Let us begin with a tryptophan, the only one in our target, sitting in a loop near the end of the chain. The target was a PglD N-terminal domain-containing protein from Myroides.

Target sequence: MKKYLIYGKGGHGKVVEDTIYQLDNDNSVEYFDDTSNPYSESYEKEVELIIGIGNNEVRKRIVGEVKHRFATVIHPTAYVAPSAEIGEGTVVLANAVVQAEAKIGKHCIINANVTVDHDAIVEDYVCTYPASYIAGFACITEGQTLKPGQVVWKSEVF

Against it stood a helical minibinder of 63 residues.

Starting design: SYEEDVPENIGEMTPEQREEYLGVIRQQRANVAANLAAGRGSRAEHEADDAMLADIEAELESQ

Backbone model:
């Protein structure tokens, strides 16, 4: 049983909450929301926080304002190879696959059924929409968004 | 590529690219089915994911 703080109560925030409950049914979640429950750095300051906002620029701005430590959340159905690296604040969602030697940066969204193939590099603040495919040795540069079903081919830089 | 900033669509892939991506999609559908059978994750989540992947597979096969 673990408590999480989620910054942002929109659609992505709900997906993160569902993922947290999939990890353990006894987990608990509380939200910050700019309108109804604004961020407070002194509230539950030992509890890890995850950003529940899909927009990359907004997520990056909020990361700069947050004083809480960031959680990294990996859905229990996702596969992450032992040699892969996952940066702080990143979420890896249902059935995503992160293969050997792949390197995922900070505060990324690796969405449902996304495959990040071997040796691929995903830089900070990238959002991938469901079913996108990042082939081996490809590089996704900071702040990019991959659209649903978008493919970045072997060794390409996007 | 797609018009207006969308990524390259499936119709613009080479036959080799379509085969590679089709293999990825089929593996993802198998993973979804395996997780459902094992009781990992939620049924609603798996059904939604499989439906989306099936649409992509059908589009790839139609090329």
């Amino acid at each position: 049983m673990k408590k999480y703080l989620i910054y942002g109560k929109g659609g992505h925030g709900k997906v993160v909450e569902d993922t947290i409950y999939q990890l353990d049914n006894d987990n608990s979640v509380e939200y910050f929301d700019d309108t109804s429950n604004p961020y407070s750095e002194s509230y539950e300051k030992e509890v890890e926080l995850i950003i529940g906002i899909g927009n990359n620029e907004v997520r990056k701005r909020i990361v700069g304002e947050v004083k809480h430590r960031f959680a990294t959340v990996i859905h229990p159905t996702a596969y992450v190879a032992p040699s892969a690296e996952i940066g702080e604040g990143t979420v890896v969602l249902a059935n995503a696959v992160v293969q050997a030697e792949a390197k995922i940066g900070k505060h990324c969204i690796i969405n449902a059924n996304v495959t990040v193939d071997h040796d691929a590099i995903v830089e900070d603040y990238v959002c991938t929409y469901p079913a996108s495919y990042i082939a081996g040795f490809a590089c996704i540069t900071e702040g990019q968004t991959l659209k649903p079903g978008q493919v970045v081919w072997k060794s390409e830089v996007f | 590529s797609y018009e207006e900033d969308v990524p390259e669509n499936i119709g613009e892939m080479t036959p080799e690219q379509r085969e590679e991506y089709l293999g990825v999609i089929r593996q993802q559908r198998a993973n979804v089915a395996a997780n459902l059978a094992a009781g990992r994750g939620s049924r609603a989540e798996h059904e939604a994911d499989d439906a989306m992947l099936a649409d992509i597979e059908a589009e790839l096969e139609s090329q």

That tryptophan, target W153, lay against M13, Q17 and E20 of the binder. The binder's second helix ran on past target Y133, N113 and N95, while its third reached H75, A94 and P130. Every structure and every conclusion about binding here came from computation, not measurement. Each variant was built on, and compared with, the best design so far, which I will call the template.

## Variant 1: N35L

Binder N35, in the second helix, rested on target T77 and hydrogen-bonded to N95. Due to N35L, the predicted interaction was undermined. Leucine still reached T77, but has no polar group to offer N95, and binder V32 slipped off N95 too. This spot probably preferred an amide.

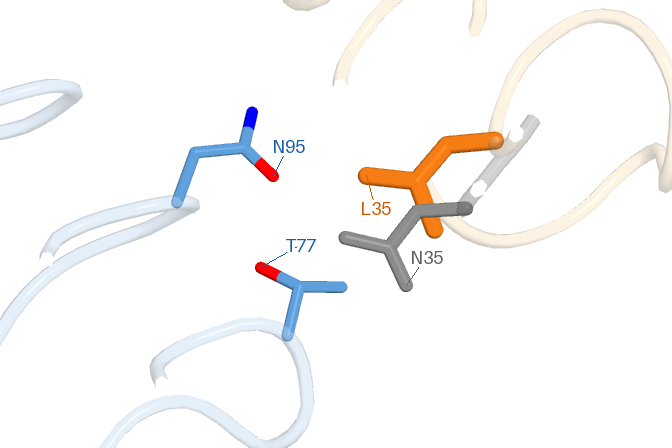
N35L near target T77 and N95, with the old side chain gray, the new one orange and target residues blue. The close-ups each come from a single predicted structure, whose polar contacts are dashed; the description keeps to bonds found in a majority of the models.

## Variant 2: Y21Q + R40E

Binder Y21, in the second helix, lay against target Y133 and V151 and hydrogen-bonded to the backbone of A131 and G149. Binder R40, in a loop, just grazed T77. When Y21Q + R40E was applied, predicted binding weakened sharply, and no reliable pose emerged. Losing the well-connected tyrosine was the natural suspect, but the charge reversal was never tested alone.

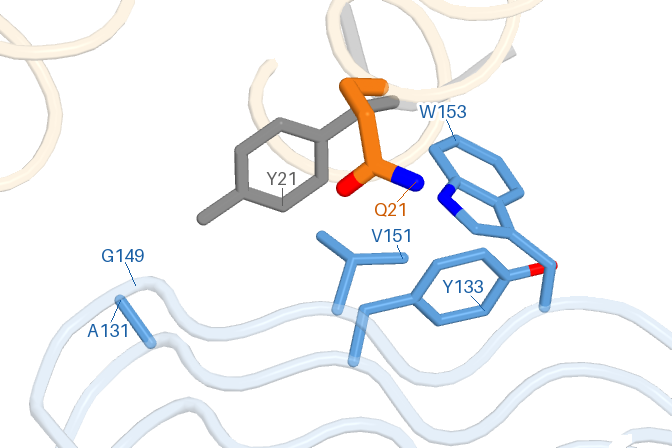
Y21Q, laid onto the template's pose, with target A131, Y133, G149, V151 and W153.

## Variant 3: D5L + E20Y

Binder D5, in an early loop, brushed target K147. Binder E20, in the second helix, hydrogen-bonded to Y133 and leaned on both that ring and W153. With D5L + E20Y present, the binder's modelled hold loosened greatly, and the complex could not be placed with confidence. A tyrosine may have crowded those target rings, though D5L could have contributed.

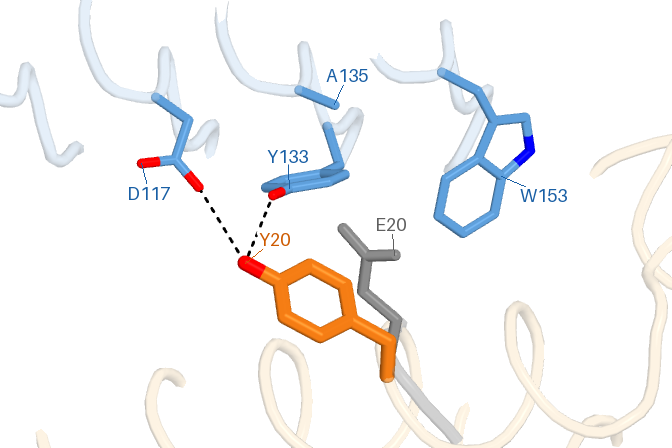
E20Y with target D117, Y133, A135 and W153.

## Variant 4: Q17E

Here we examined Q17E, at a second-helix position resting on target W153. Predicted binding was diminished by it. Glutamate kept that contact, and binder E8 even gained a salt bridge to target K147, so the contacts did not explain the decline. Perhaps a charge was less comfortable against the indole than a neutral amide.

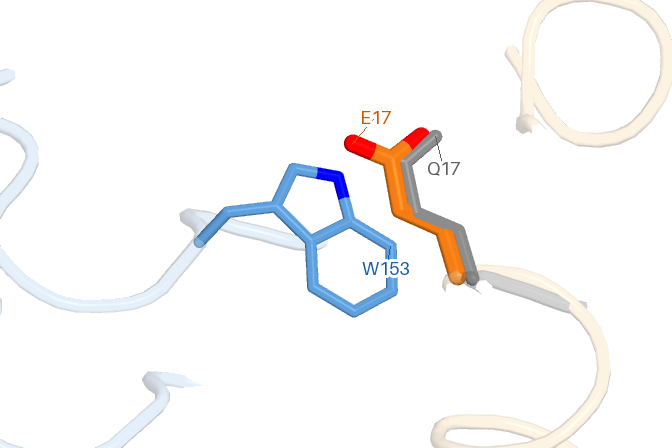
Q17E beside target W153.

## Variant 5: S42R

Binder S42, in the loop before the third helix, only skimmed target Q22. The predicted affinity conferred by S42R exceeded that of the template. Arginine reached the target helix, lying along D18 and Q22 and forming a salt bridge with D18. Its length and charge plausibly outweighed a cost nearby, where binder E45 lost its hydrogen bond to H75 and sat close to the like-charged D18. S42R joined the template.

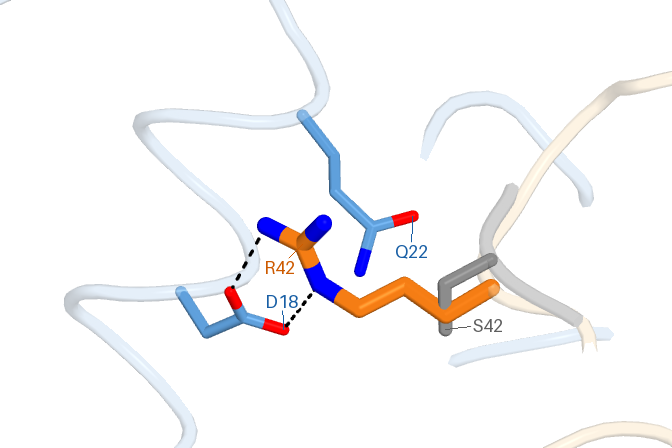
S42R with target D18 and Q22.

## Variant 6: V24M + R40H

Binder V24, in the second helix, sat against target Y133, while R40 made only glancing contact with T77. What V24M + R40H did to binding, in the model, was weaken it. Methionine touched T115 as well as Y133, and histidine remained at the fringe of T77. A longer side chain at 24 may have fitted poorly, or the arginine's charge may have been missed.

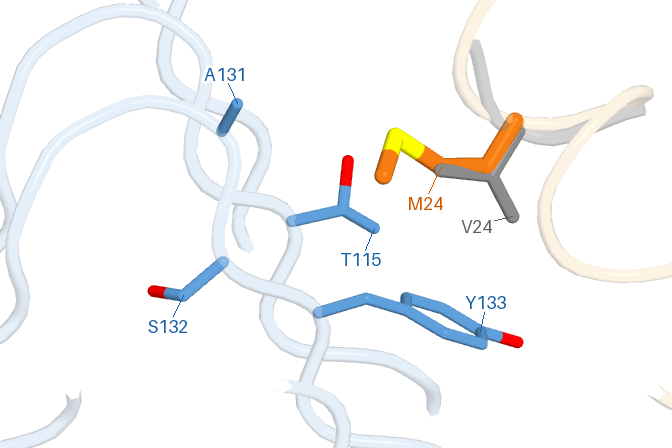
V24M with target T115, A131, S132 and Y133.

## Variant 7: R40K + D49S

Binder R40 still grazed target T77, and D49, in the third helix, pressed against and hydrogen-bonded to N113. Due to R40K + D49S, the computed interaction was reinforced. Lysine lightly touched P76 and T77, and serine kept the hydrogen bond. Binder Q28 gained a bond to the N113 side chain, M52 settled against N113, and E45 bonded to Q22. The smaller, neutral serine may have let its neighbours close in, although neither edit was isolated. Both were carried forward.

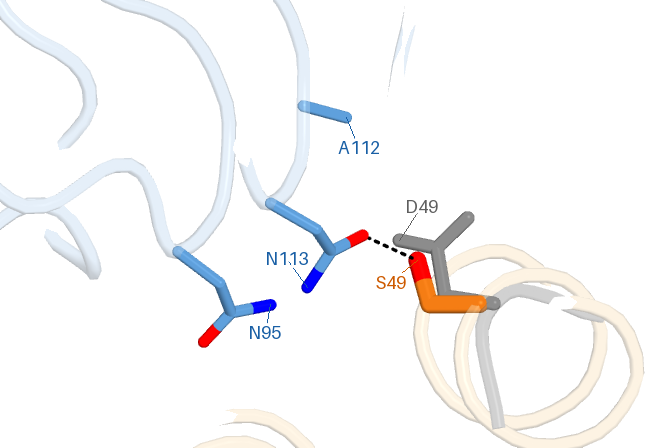
D49S with target N95, A112 and N113.

## Variant 8: Q17V + V24F

Binder Q17 rested on target W153, and V24 now touched both T115 and Y133. When Q17V + V24F was applied, expected binding weakened a great deal. Each new residue reached further, valine to V151 and phenylalanine to A131. Yet binder M13 left W153, and Y21 and Q28 lost hydrogen bonds to the backbone of G149 and N113, respectively. The bulky ring may have propped the helix away, with valine's share unknown.

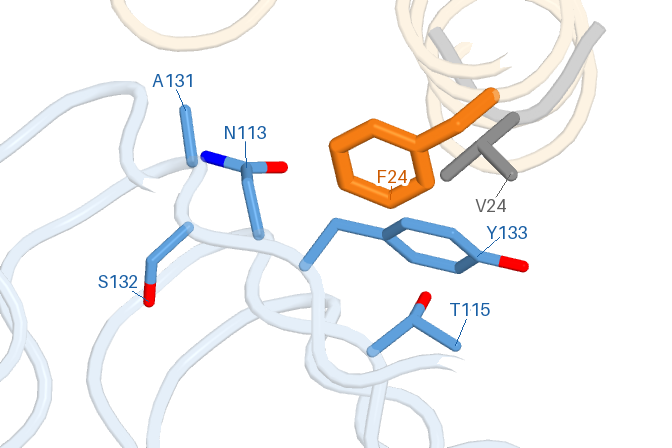
V24F with target N113, T115, A131, S132 and Y133.

## Variant 9: S49V

Back in the third helix, binder S49 hydrogen-bonded to target N113. Provided S49V was present, the binder's hold was predicted to loosen. Valine bonded to N113 only through its own backbone, while binder Q28 lost its bond to that side chain and Y21 its bond to G149. A branched, nonpolar group apparently suited this polar corner less well than a small hydroxyl.

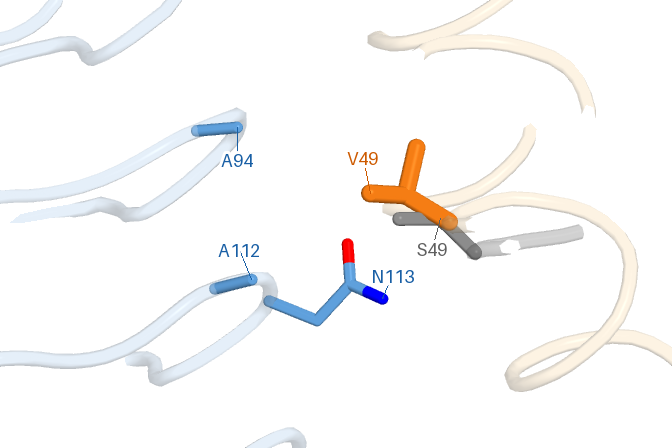
S49V with target A94, A112 and N113.

## Variant 10: N35Y + E45R

Next came N35Y + E45R. Binder N35 contacted target T77 and N95, while E45, in the third helix, hydrogen-bonded to Q22 and lay near the negative D18. Computed binding was severely diminished by the pair, leaving no trustworthy pose. Tyrosine may have been too large, or the new arginine may have repelled binder R42. Whatever the cause, offering D18 an opposite charge did not help this combination.

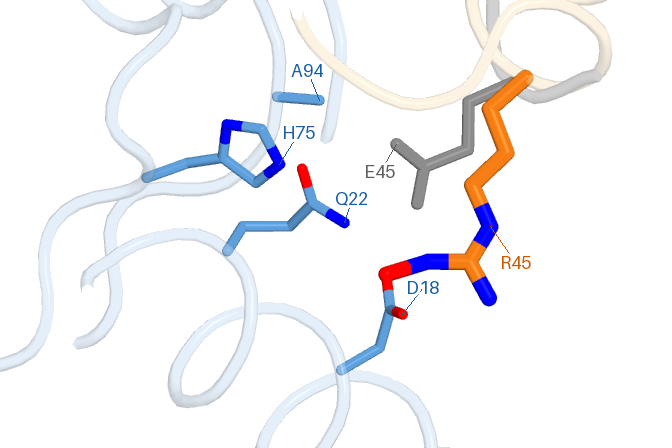
E45R with target D18, Q22, H75 and A94.

## Variant 11: Q28L

Binder Q28, midway along the second helix, hydrogen-bonded to the backbone of target N95 and N113 and to the side chains of N113 and T115. The predicted affinity conferred by Q28L roughly equalled that of the template. Leucine gave up all those bonds and simply lay against N113. Buried polar groups must first shed water, so the bonds may have been worth little more than a similarly sized nonpolar contact. The template kept its glutamine.

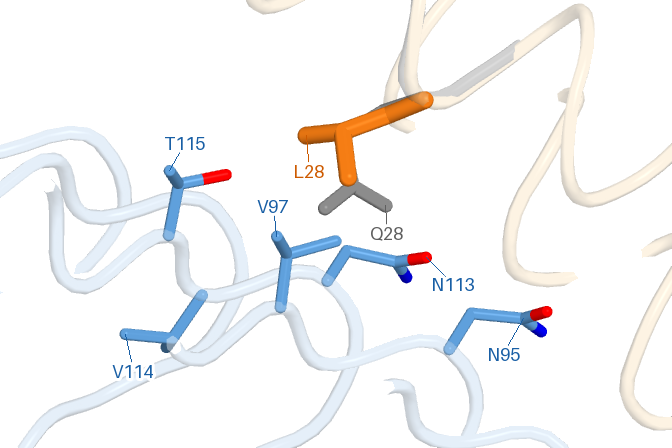
Q28L with target N95, V97, N113, V114 and T115.

## Variant 12: Q17M + Y21H

Binder Q17 touched target W153, and Y21 linked Y133 and V151 with the backbone of A131 and G149. What Q17M + Y21H did to predicted binding was weaken it. Methionine stayed on W153, but histidine touched V151 and W153 without the backbone bonds or the Y133 contact. The shorter ring probably could not match tyrosine's reach, though methionine might share the blame.

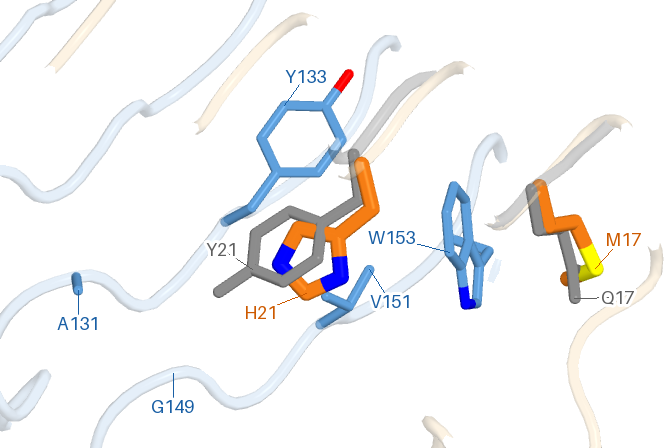
Y21H and Q17M with target A131, Y133, G149, V151 and W153.

## Variant 13: N9A + R42S

Binder N9, in the first helix, brushed target G149 and V151, and R42 held its salt bridge with D18. Under N9A + R42S, the modelled interaction was essentially undisturbed, and the template stayed. Serine gave up the bridge, but binder E45 no longer sat near D18, and D5 and V6 met target P148. Those shifts may have compensated. The arginine that helped earlier thus seemed dispensable in this setting.

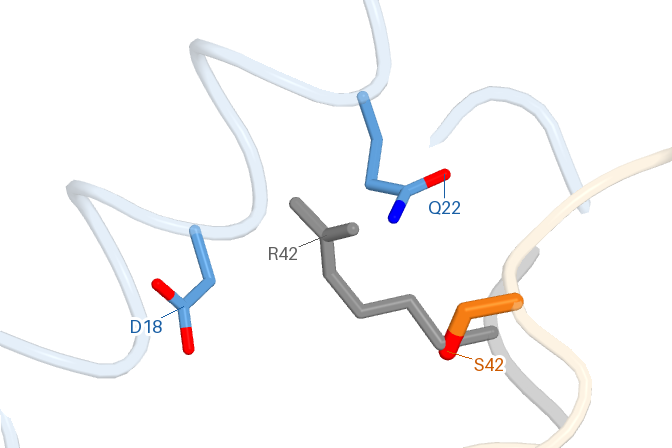
R42S with target D18 and Q22.

## Variant 14: E20K + E45I

Binder E20 engaged target Y133 and W153, and E45 bonded to Q22. When E20K + E45I was applied, predicted binding weakened markedly. Lysine kept W153 but lost Y133, isoleucine merely skimmed its surroundings, and binder R42 no longer lay against D18. Each edit removed a hydrogen bond, so either could have been responsible.

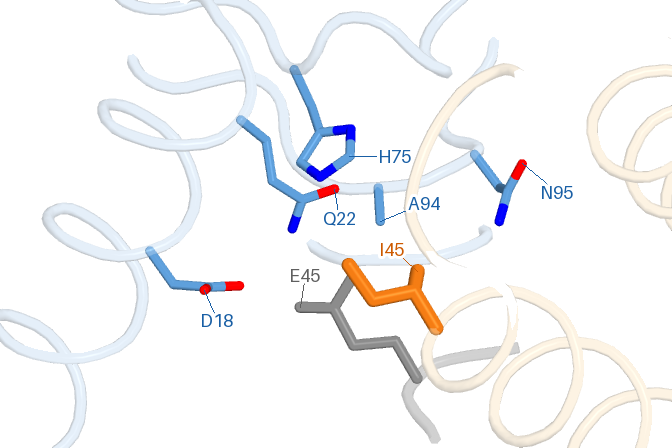
E45I with target D18, Q22, H75, A94 and N95.

## Variant 15: V32F + E45D

Binder V32, in the second helix, sat against target N95, and E45 reached Q22. With V32F + E45D present, the computed hold loosened substantially. Phenylalanine hardly touched N95 despite its size. Aspartate remained near the like-charged D18 but lost Q22, and binder R42 again eased off D18. Charge without glutamate's length may have been insufficient, although V32F clouded that reading.

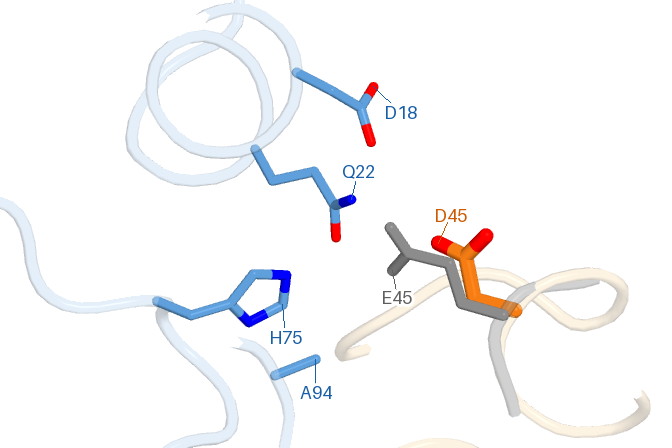
E45D with target D18, Q22, H75 and A94.

## Variant 16: E45V

Here we examined E45V alone, replacing the binder glutamate that bonded to target Q22 and neighboured D18. Predicted binding was greatly diminished by it. Valine only grazed Q22 and A94, binder R42 lost its close fit against D18, and Q28 its bond to the N113 side chain. Glutamate's long, polar side chain probably helped position this end of the binder, which would fit every replacement tried there.

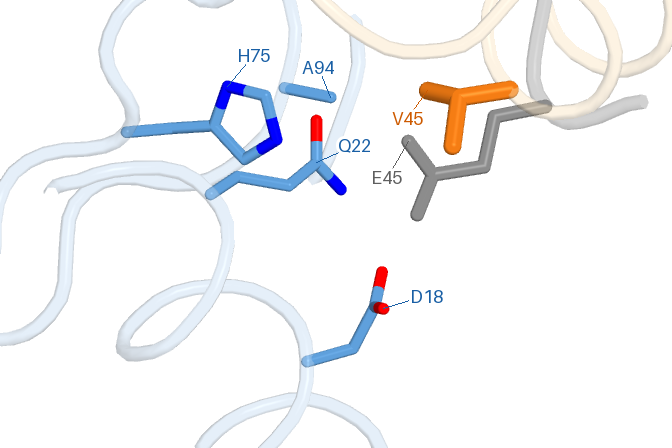
E45V with target D18, Q22, H75 and A94.

## What this target wanted

The best design overall was variant 7, carrying R40K + S42R + D49S. It was predicted to bind far better than the start, with a confidently modelled interface.

Final design: SYEEDVPENIGEMTPEQREEYLGVIRQQRANVAANLAAGKGRRAEHEASDAMLADIEAELESQ

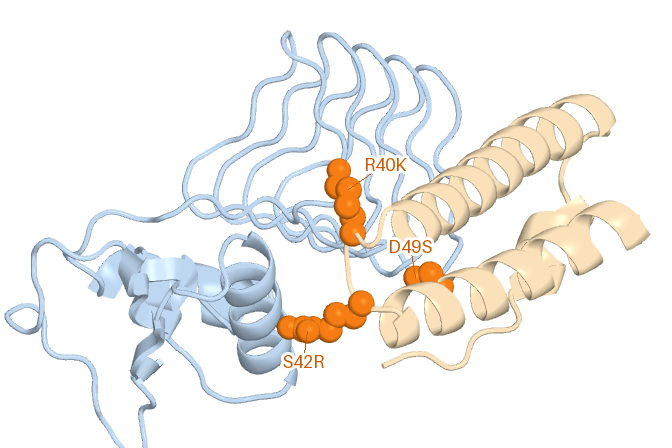
The whole final complex, with the target pale blue, the binder pale orange and side chains that differ from the start as orange spheres.

So what did the predictions favor? Around target Y133, V151 and W153, they favored a neutral glutamine at binder position 17, glutamate at 20, a tyrosine at 21 reaching the target backbone, and a compact valine at 24. The last three preferences rested on paired edits.

Around target T77, N95 and N113, they favored asparagine at binder position 35 and a small, polar serine at 49, with lysine at 40 as serine's partner edit. Position 28 accepted glutamine or leucine, despite all of glutamine's hydrogen bonds.

At target D18 and Q22, they favored keeping binder E45, even beside a like charge. Arginine at 42 helped when introduced, but did not appear essential.

The things to avoid, on these predictions, were replacing E45, putting a negative charge at 17, making 35 or 49 nonpolar and, less certainly, adding bulk at 20, 24, 32 or 35.